The surface that the nanobody covered on this phage protein took in a short helical turn, the neighboring strands and the loops around them. It was chemically mixed, with aromatic and aliphatic side chains lying among charged ones.

Target sequence: MTDTAITHGELCIIAERFLRNNGFKVAFHDRFIAAVSTGEQPDALAFRNLASCLIEAKVSRSDFLADRKKRFRVNPELGMGDWRFFICEPGLISIEELPEGWGLLHVKNGRVYKVWGWPGNAVWSSRKPFKANKQAECDYMYSALRRLQIRGYLPEVYAGIPKILKEAV

Starting nanobody (VHH) sequence: QVQLQESGGGLVQAGGSLRLSCAASGITISNYPMAWYRQTPGKQRERIAIIYLEGNIHYVDSVKGRFTISRDDAKNTMYLQMNSLIPEDTAVYYCNLKTNEDFKPVQFWGRGTQVTVSS

Co-folded model of the target and the binder:
Amino acid sequence: MTDTAITHGELCIIAERFLRNNGFKVAFHDRFIAAVSTGEQPDALAFRNLASCLIEAKVSRSDFLADRKKRFRVNPELGMGDWRFFICEPGLISIEELPEGWGLLHVKNGRVYKVWGWPGNAVWSSRKPFKANKQAECDYMYSALRRLQIRGYLPEVYAGIPKILKEAV
Amino acid sequence: QVQLQESGGGLVQAGGSLRLSCAASGITISNYPMAWYRQTPGKQRERIAIIYLEGNIHYVDSVKGRFTISRDDAKNTMYLQMNSLIPEDTAVYYCNLKTNEDFKPVQFWGRGTQVTVSS
């Protein structure tokens, strides 16, 4: 019996949470679908002051190999994310096969490990491996804000920032 | 500038043990992933063990439970403890260190050390 592999959807949620917990306080996973002119649909995309980070979840070798053929991977200037990482279980992707500039994260027992390319805290905004397509990122963020507008929540941006209290799930 | 030197190879009988060492100079090893590879004639070099940051270790199935990768930061040295050796473990073993220069991966390799396991 082979080990049960983590699902793509689980990886996306883990990736979004990891980014939120590591300073990218505006983060989205794959359940958010935006109309972006390049057609890119990030598995996770997150923002902090002056930087963005994209994570692509891979659960199979064929999924990884197909990703490399996408237009915004062949032409990295079309892609979103100043910083770009793959996330997968150990053994699926090696450091040697990463496209130039991409990093790697492992998930083992629900915990994320920084395998390759993760910077120190002070580096995010100053030495970026990619020049992200900022128009695509604007379209992505506009789609999120537009959804809040349609649902009547955009006026919350005028309220003060409350202390956030959440029950543990 | 960065140099990796393997030692500890040799001839050993099946069932025996060896400990390989990889001494590094020109770089502090604790900041980078390091790996052991092995190669038999006519085959591609195979990664058999890797130690990532934060104690994240991975082995290929053929060596799991028999080999242990570790490193000693004070000595700037990585080790491979090889127990329960079998003739199929006969190979040249290479030390490998993975760095990132301007977001491009750069690898350093040792010269290799021969391990021969007799039946």
């Amino acid at each position: 019996m082979t080990d049960t592999a983590i699902t793509h959807g689980e990886l996306c949620i883990i990736a979004e949470r990891f980014l939120r917990n590591n300073g990218f306080k505006v983060a989205f996973h794959d359940r958010f679908i935006a109309a972006v002119s390049t057609g890119e649909q990030p598995d996770a995309l997150a923002f902090r002051n002056l930087a963005s980070c994209l994570i692509e979840a891979k659960v199979s070798r064929s999924d990884f190999l197909a990703d490399r053929k996408k237009r915004f991977r062949v032409n990295p200037e079309l892609g979103m994310g100043d910083w770009r990482f793959f996330i997968c279980e150990p053994g699926l992707i090696s450091i040697e096969e990463l496209p130039e500039g991409w990093g790697l994260l492992h998930v083992k027992n629900g915990r994320v490990y920084k395998v390759w390319g993760w910077p120190g805290n002070a580096v995010w905004s100053s030495r970026k491996p990619f020049k992200a397509n900022k128009q695509a990122e604007c379209d992505y963020m506009y789609s999120a804000l537009r959804r809040l507008q349609i649902r009547g929540y955009l006026p919350e941006v005028y309220a003060g920032i409350p202390k956030i209290l959440k029950e543990a799930v | 500038q960065v140099q990796l030197q393997e030692s500890g190879g040799g001839l050993v009988q099946a069932g025996g043990s060896l400990r390989l060492s990889c001494a590094a100079s020109g770089i502090t090893i604790s900041n980078y992933p390091m790996a052991w590879y092995r190669q038999t004639p006519g085959k591609q070099r195979e990664r058999i063990a890797i130690i990532y940051l934060e104690g994240n270790i991975h082995y290929v199935d053929s060596v799991k439970g028999r080999f242990t990768i570790s490193r000693d930061d004070a000595k700037n040295t990585m080790y491979l403890q090889m127990n329960s050796l079998i003739p199929e473990d006969t190979a040249v073993y290479y030390c490998n260190l993975k760095t990132n220069e301007d977001f491009k991966p750069v690898q350093f390799w040792g010269r290799g050390t021969q391990v021969t396991v007799s039946s």

All structures here were computed, and each outcome reflects a prediction about the interface, not a measured affinity. Residues were numbered sequentially along each chain, without an antibody numbering scheme. Each variant was compared with the parent, the best design up to that point. The first parent was the starting nanobody, which could not be placed on the target with confidence.

E54N+N56L, in CDR2, gave a predicted loss. The pair removed a negative charge and turned a polar amide into a hydrophobic side chain. Neither parent nor variant had a dependable position on the target, so no contact could account for the result.

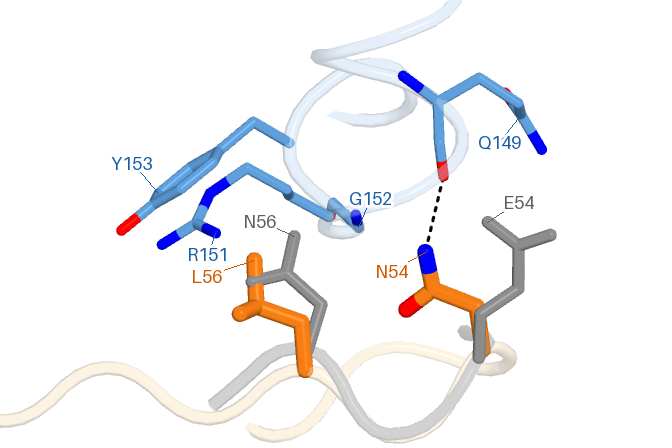
E54N+N56L is shown near target Q149, R151, G152 and Y153 with the old binder laid onto the new pose; in the close-ups, old side chains are gray, new ones orange and target residues blue. In every panel, a dashed line is a polar contact in that particular model; only those that persist from model to model count as bonds in the text.

F103E was disfavored by the calculation. It put a carboxylate in place of an aromatic ring in CDR3. The binding mode remained uncertain, leaving it open whether the missing ring or the added charge mattered.

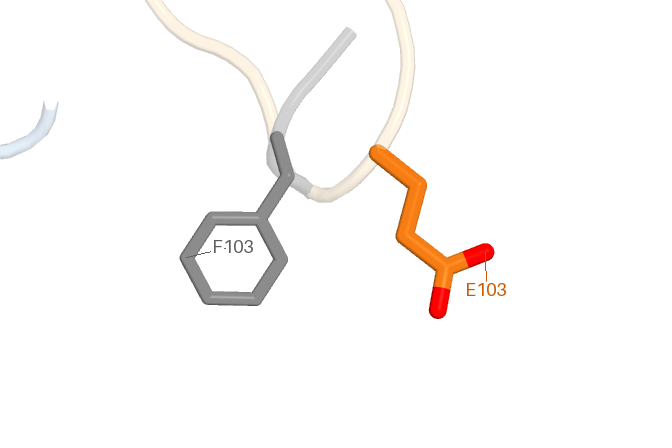
F103E is shown with the old binder laid onto the new pose, with no target residue near enough to be drawn.

P33L came out behind in the prediction. Leucine is larger than proline and leaves the CDR1 backbone freer, but without a reliable complex neither property could be tied to the loss.

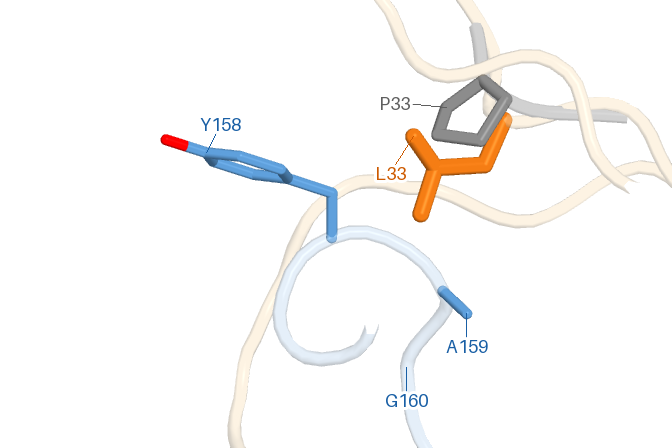
P33L is shown near target Y158, A159 and G160, with the old binder laid onto the new pose.

I57M+F103N was predicted to bind more weakly. A branched CDR2 side chain became a flexible one, and the CDR3 ring again gave way to a polar group. The placement was still unsettled, and the effects of the two edits could not be separated.

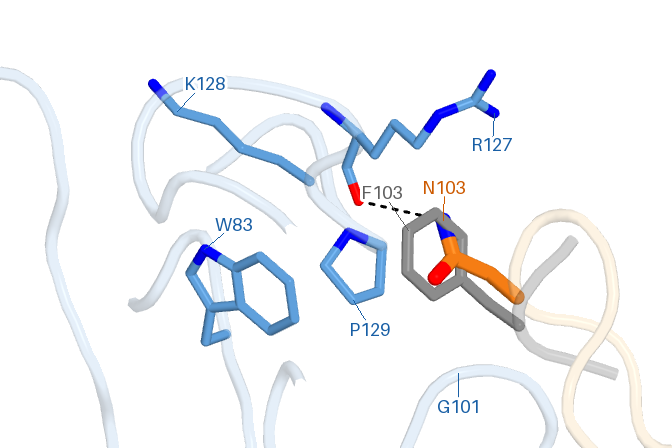
F103N is shown with target W83, G101, R127, K128 and P129.

With Y52F, the modelled interface deteriorated. This CDR2 edit kept the aromatic ring and removed only its hydroxyl. No trustworthy contacts were available to show what that group had offered.

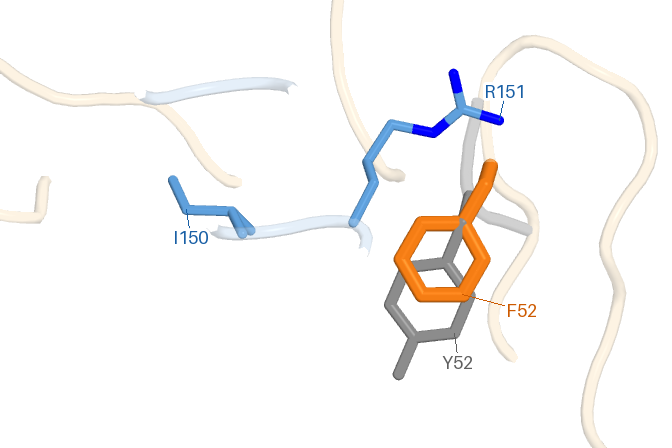
Y52F is shown near target I150 and R151, with the old binder laid onto the new pose.

K98N brought a predicted loss. A long, positively charged CDR3 side chain became short and neutral while staying polar. The nanobody still found no convincing site, and the starting design remained the parent.

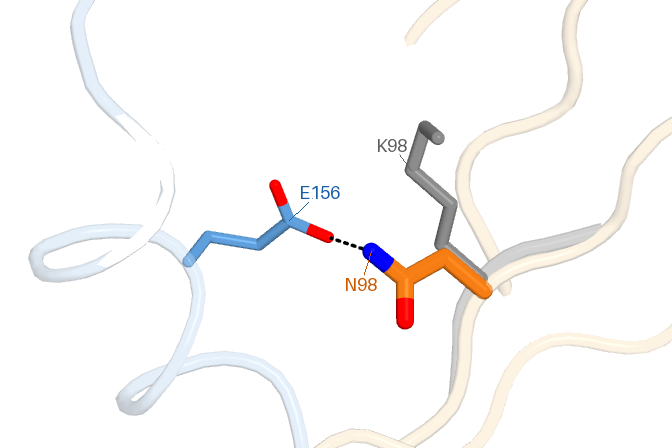
K98N is shown near target E156, with the old binder laid onto the new pose.

K98L produced a predicted gain and became the parent. The nanobody now took up a well-defined position, with L98 resting against target I95 and W116. Lysine and asparagine had both left the complex unresolved, so removing the charge was evidently not enough. The likely benefit was a nonpolar side chain, which could be buried against isoleucine and tryptophan without the cost of stripping water from a polar group.

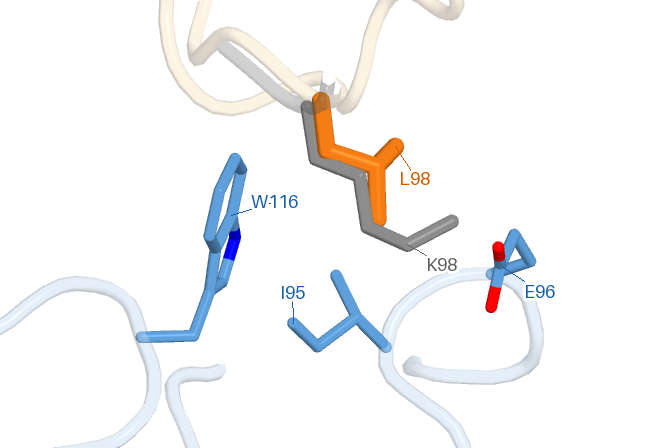
K98L is shown with target I95, E96 and W116.

L53E+N100L caused a large predicted loss. In the parent, L53 in CDR2 had grazed target K114, and N100 in CDR3 had lain against target W116. A glutamate near a lysine and a leucine near a tryptophan might both seem reasonable, yet the variant could no longer be positioned reliably. Either edit could have been responsible.

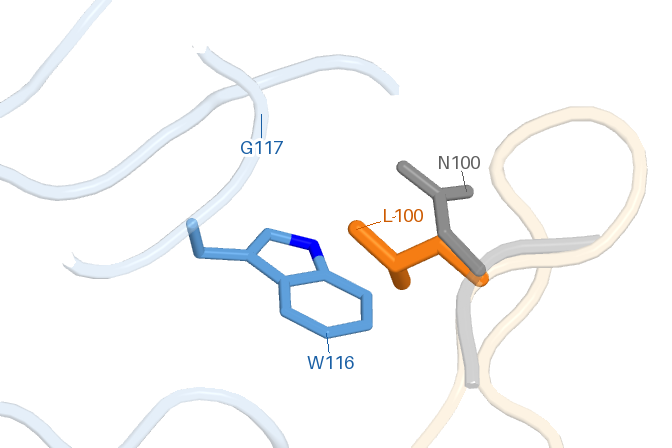
N100L is shown with target W116 and G117, with the variant laid onto the earlier design's pose.

Y32H+T99V was favored by the calculation and was carried forward. Binder position 32, in CDR1, made no consistent target contact as tyrosine or histidine, and position 99, in CDR3, only brushed target W116 as threonine or valine. The differences appeared elsewhere: binder F103 gained packing against target W83, while binder Q107 lost a hydrogen bond to target E96. The pair may have acted indirectly by adjusting the loops, though neither edit was tested alone.

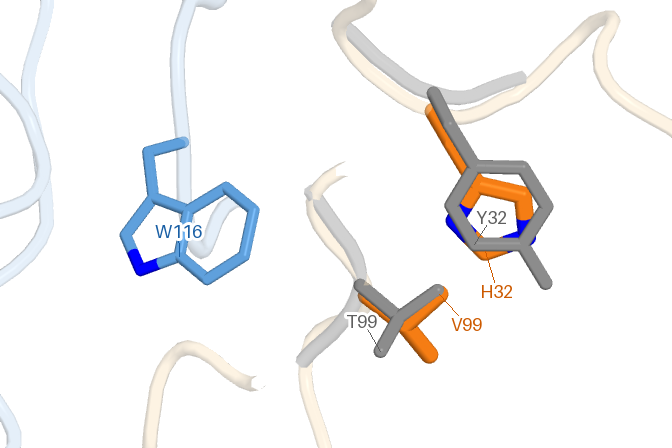
Y32H+T99V is shown with target W116.

N100G+P105Y, both in CDR3, came out behind in the prediction. Glycine, having no side chain, kept only a faint contact with target W116 where asparagine had packed against it. Binder P105 had sat against target I95 and W116; tyrosine kept W116 and reached E96 but left I95. Thinner coverage of this hydrophobic patch was a plausible cause, and both edits reduced it in some way.

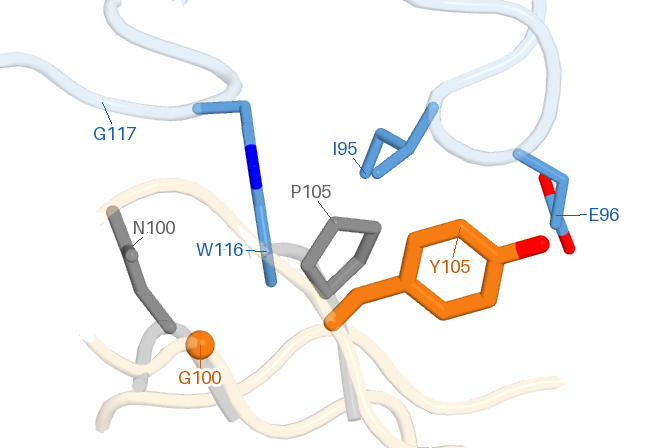
N100G+P105Y is shown with target I95, E96, W116 and G117.

Y52L+N56E left the prediction essentially unchanged, and the parent was kept. In CDR2, Y52 had spanned target I95, H106 and V115, whereas the smaller leucine reached only V115. Binder N56 had hydrogen-bonded to target H106 and K108 and leaned on Y113; glutamate bonded to and packed against H106 alone. Binder L98 also lost contact with target E96. The contacts did not explain why these losses cost so little, although a negative charge might have suited the nearby target lysines.

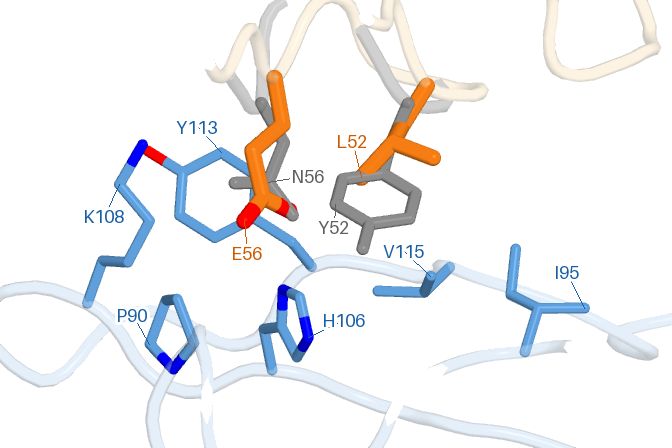
Y52L+N56E is shown with target P90, I95, H106, K108, Y113 and V115.

F103P was predicted to bind far more weakly. In the parent, binder F103 had nestled among target W83, R127, K128 and P129, and its backbone had formed a hydrogen bond with the backbone of target G101. With proline, no dependable complex remained. Proline lacks both the broad aromatic face and a backbone NH, and it restricts the shape of a loop, so it could have disturbed the packing and the backbone pairing together.

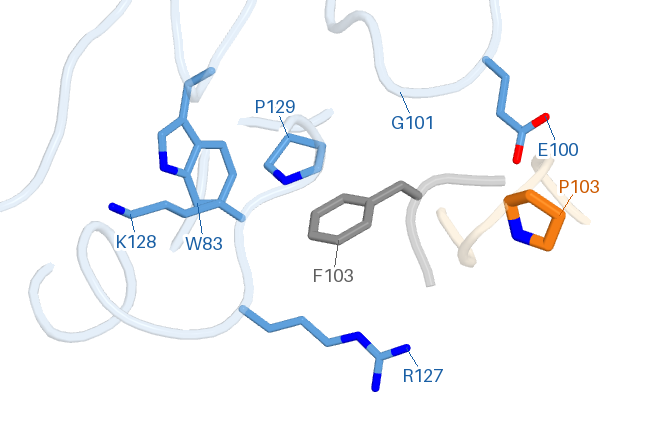
F103P is shown with target W83, E100, G101, R127, K128 and P129, with the variant laid onto the earlier design's pose.

N56L+F103M was disfavored by the calculation. The placement became uncertain, so the new side chains could not be assigned contacts. Leucine could not have reproduced the side-chain hydrogen bonding available to N56 beside target H106 and K108. Methionine kept binder position 103 hydrophobic but offered no flat ring to target W83 and P129. Either change might explain the loss.

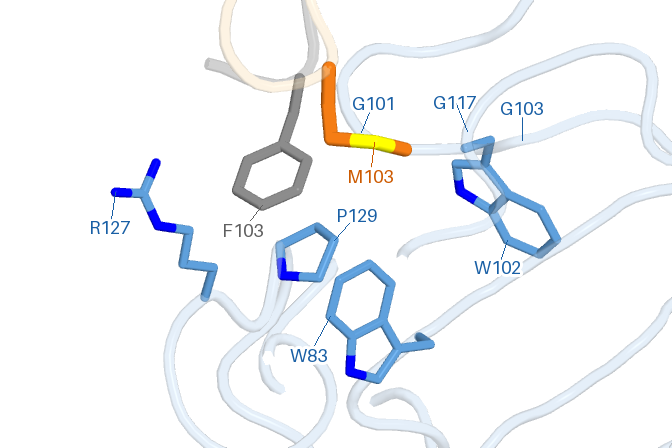
F103M is shown with target W83, G101, W102, G103, G117, R127 and P129.

With P33F+D102S, the modelled interface deteriorated sharply. Binder P33 had fitted against target I95 and W116, and D102 in CDR3 had formed a salt bridge with target R127. The variant had no well-supported binding mode. Phenylalanine may have been too bulky for the space that proline occupied, and neutral serine could not supply the charge pairing, but their shares of the loss were unknown.

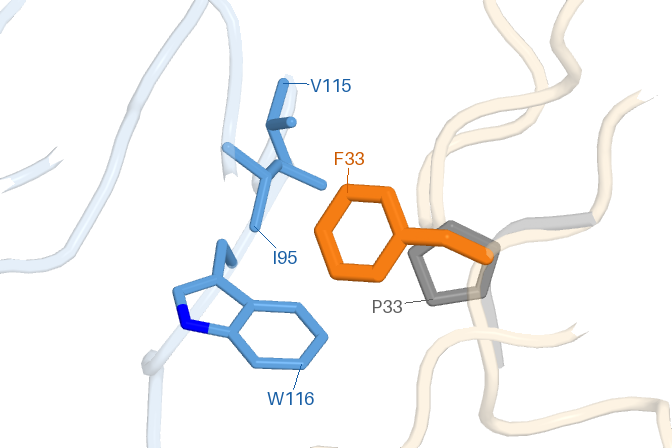
P33F is shown with target I95, V115 and W116, with the variant laid onto the earlier design's pose.

N100T led to a large predicted loss. The parent's asparagine had packed against target W116, and with threonine the whole complex became doubtful. This edit isolated binder position 100, where leucine and glycine had appeared only in losing pairs. Since threonine is also small and polar, the particular shape or backbone preference of asparagine probably mattered, perhaps in holding the CDR3 turn. The contact alone did not explain so large an effect.

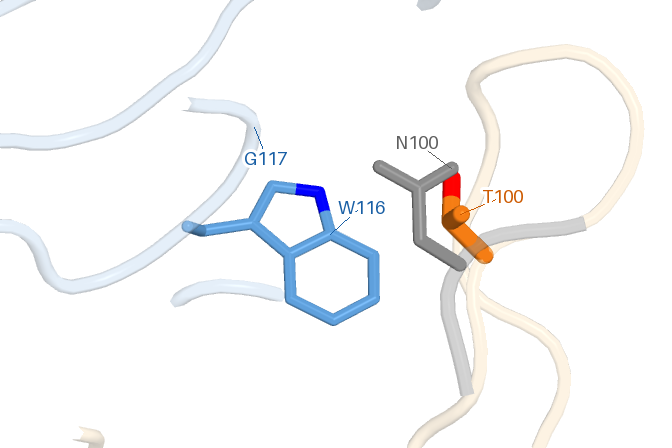
N100T is shown with target W116 and G117.

P105L delivered a large predicted gain and became the parent. Leucine kept the contacts that proline had made with target I95 and W116 and added packing against E96. That apparently outweighed the loss of binder L98's contact with target E96 and of a salt bridge between binder K104 and target E100. Tyrosine at this position, tried alongside N100G, had also reached E96 but had given up I95. A medium-sized aliphatic side chain therefore seemed well suited to filling the space between the target's helix and its tryptophan.

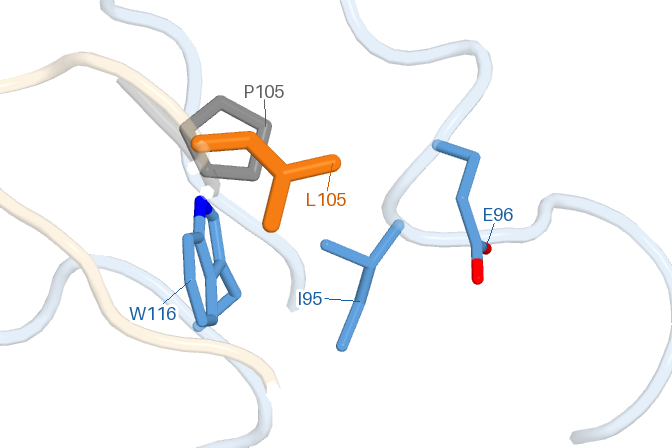
P105L is shown with target I95, E96 and W116.

L53I+E101V was predicted to bind more tightly and was carried forward. Binder L53 had lightly touched target K114 and V115, and isoleucine grazed only K114. Binder position 101, in CDR3, had no persistent target contact before or after. Elsewhere, L98 regained its packing on target E96 and K104 its salt bridge to target E100, while N56 lost its hydrogen bond to target H106. A small shift in the loops could have produced the gain, but it could not be credited to either edit alone.

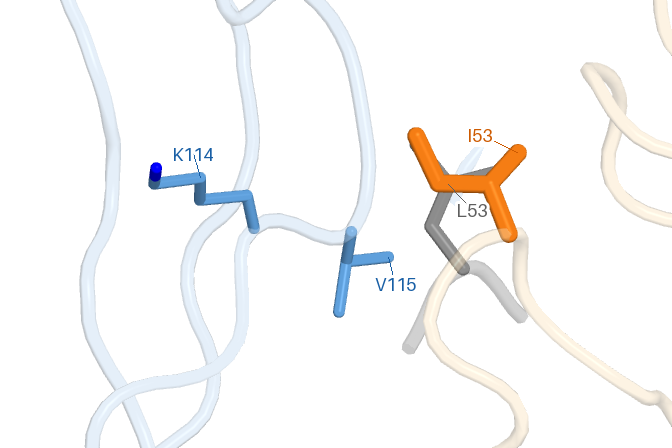
L53I is shown with target K114 and V115.

P33I+H58F fell far behind in the prediction. Isoleucine at binder position 33 kept target W116 but lost I95. In CDR2, H58 had covered target P90 and G91, and phenylalanine met only P90. Binder L98 also came away from target E96 and W116, suggesting that the disturbance had spread into the central packing. Every variant that replaced P33 had lost ground, consistent with a need for its compact ring, although H58F could also have contributed here.

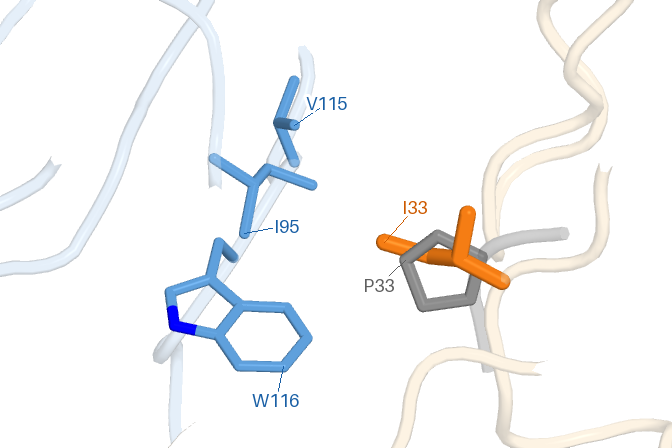
P33I is shown with target I95, V115 and W116.

The best design overall was thus the L53I+E101V variant, which carried Y32H+L53I+K98L+T99V+E101V+P105L relative to the start. It came out far ahead of the starting nanobody in the prediction, and its interface was modelled with confidence.

Final sequence: QVQLQESGGGLVQAGGSLRLSCAASGITISNHPMAWYRQTPGKQRERIAIIYIEGNIHYVDSVKGRFTISRDDAKNTMYLQMNSLIPEDTAVYYCNLLVNVDFKLVQFWGRGTQVTVSS

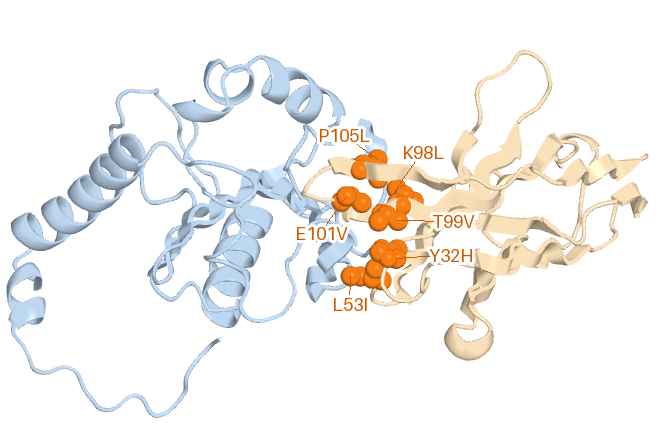
The final complex is shown with the target pale blue, the binder pale orange and the side chains that differ from the start as orange spheres.

The predictions favored, above all, close nonpolar coverage of target I95 and W116. Leucines at binder positions 98 and 105 provided it, and each had given a predicted gain as a single edit. Compact P33 met the same patch, and N100 lay against W116. A second anchor was aromatic F103, set among target W83, R127, K128 and P129 and paired through its backbone with target G101.

Around these anchors, the favored design matched the target's charges. Binder D102 paired with target R127 and binder K104 with target E100, while framework residues Y37 and R47 gave target E96 a hydrogen bond and a salt bridge. CDR2 covered the adjoining surface, with Y52 on target I95, H106 and V115, E54 hydrogen-bonded to the backbone of target K114, N56 on target Y113, and H58 on target P90 and G91. These peripheral contacts were less firmly established as requirements, and binder positions 52 and 56 had tolerated a joint replacement.

The predictions argued against lysine or asparagine at binder position 98, larger side chains at 33, replacing the asparagine at 100 and giving up the ring at 103, though part of that evidence came from paired edits or uncertain complexes. They favored hydrophobic side chains sized to fit around target I95 and W116, with the neighboring loop residues and charge partners left in place.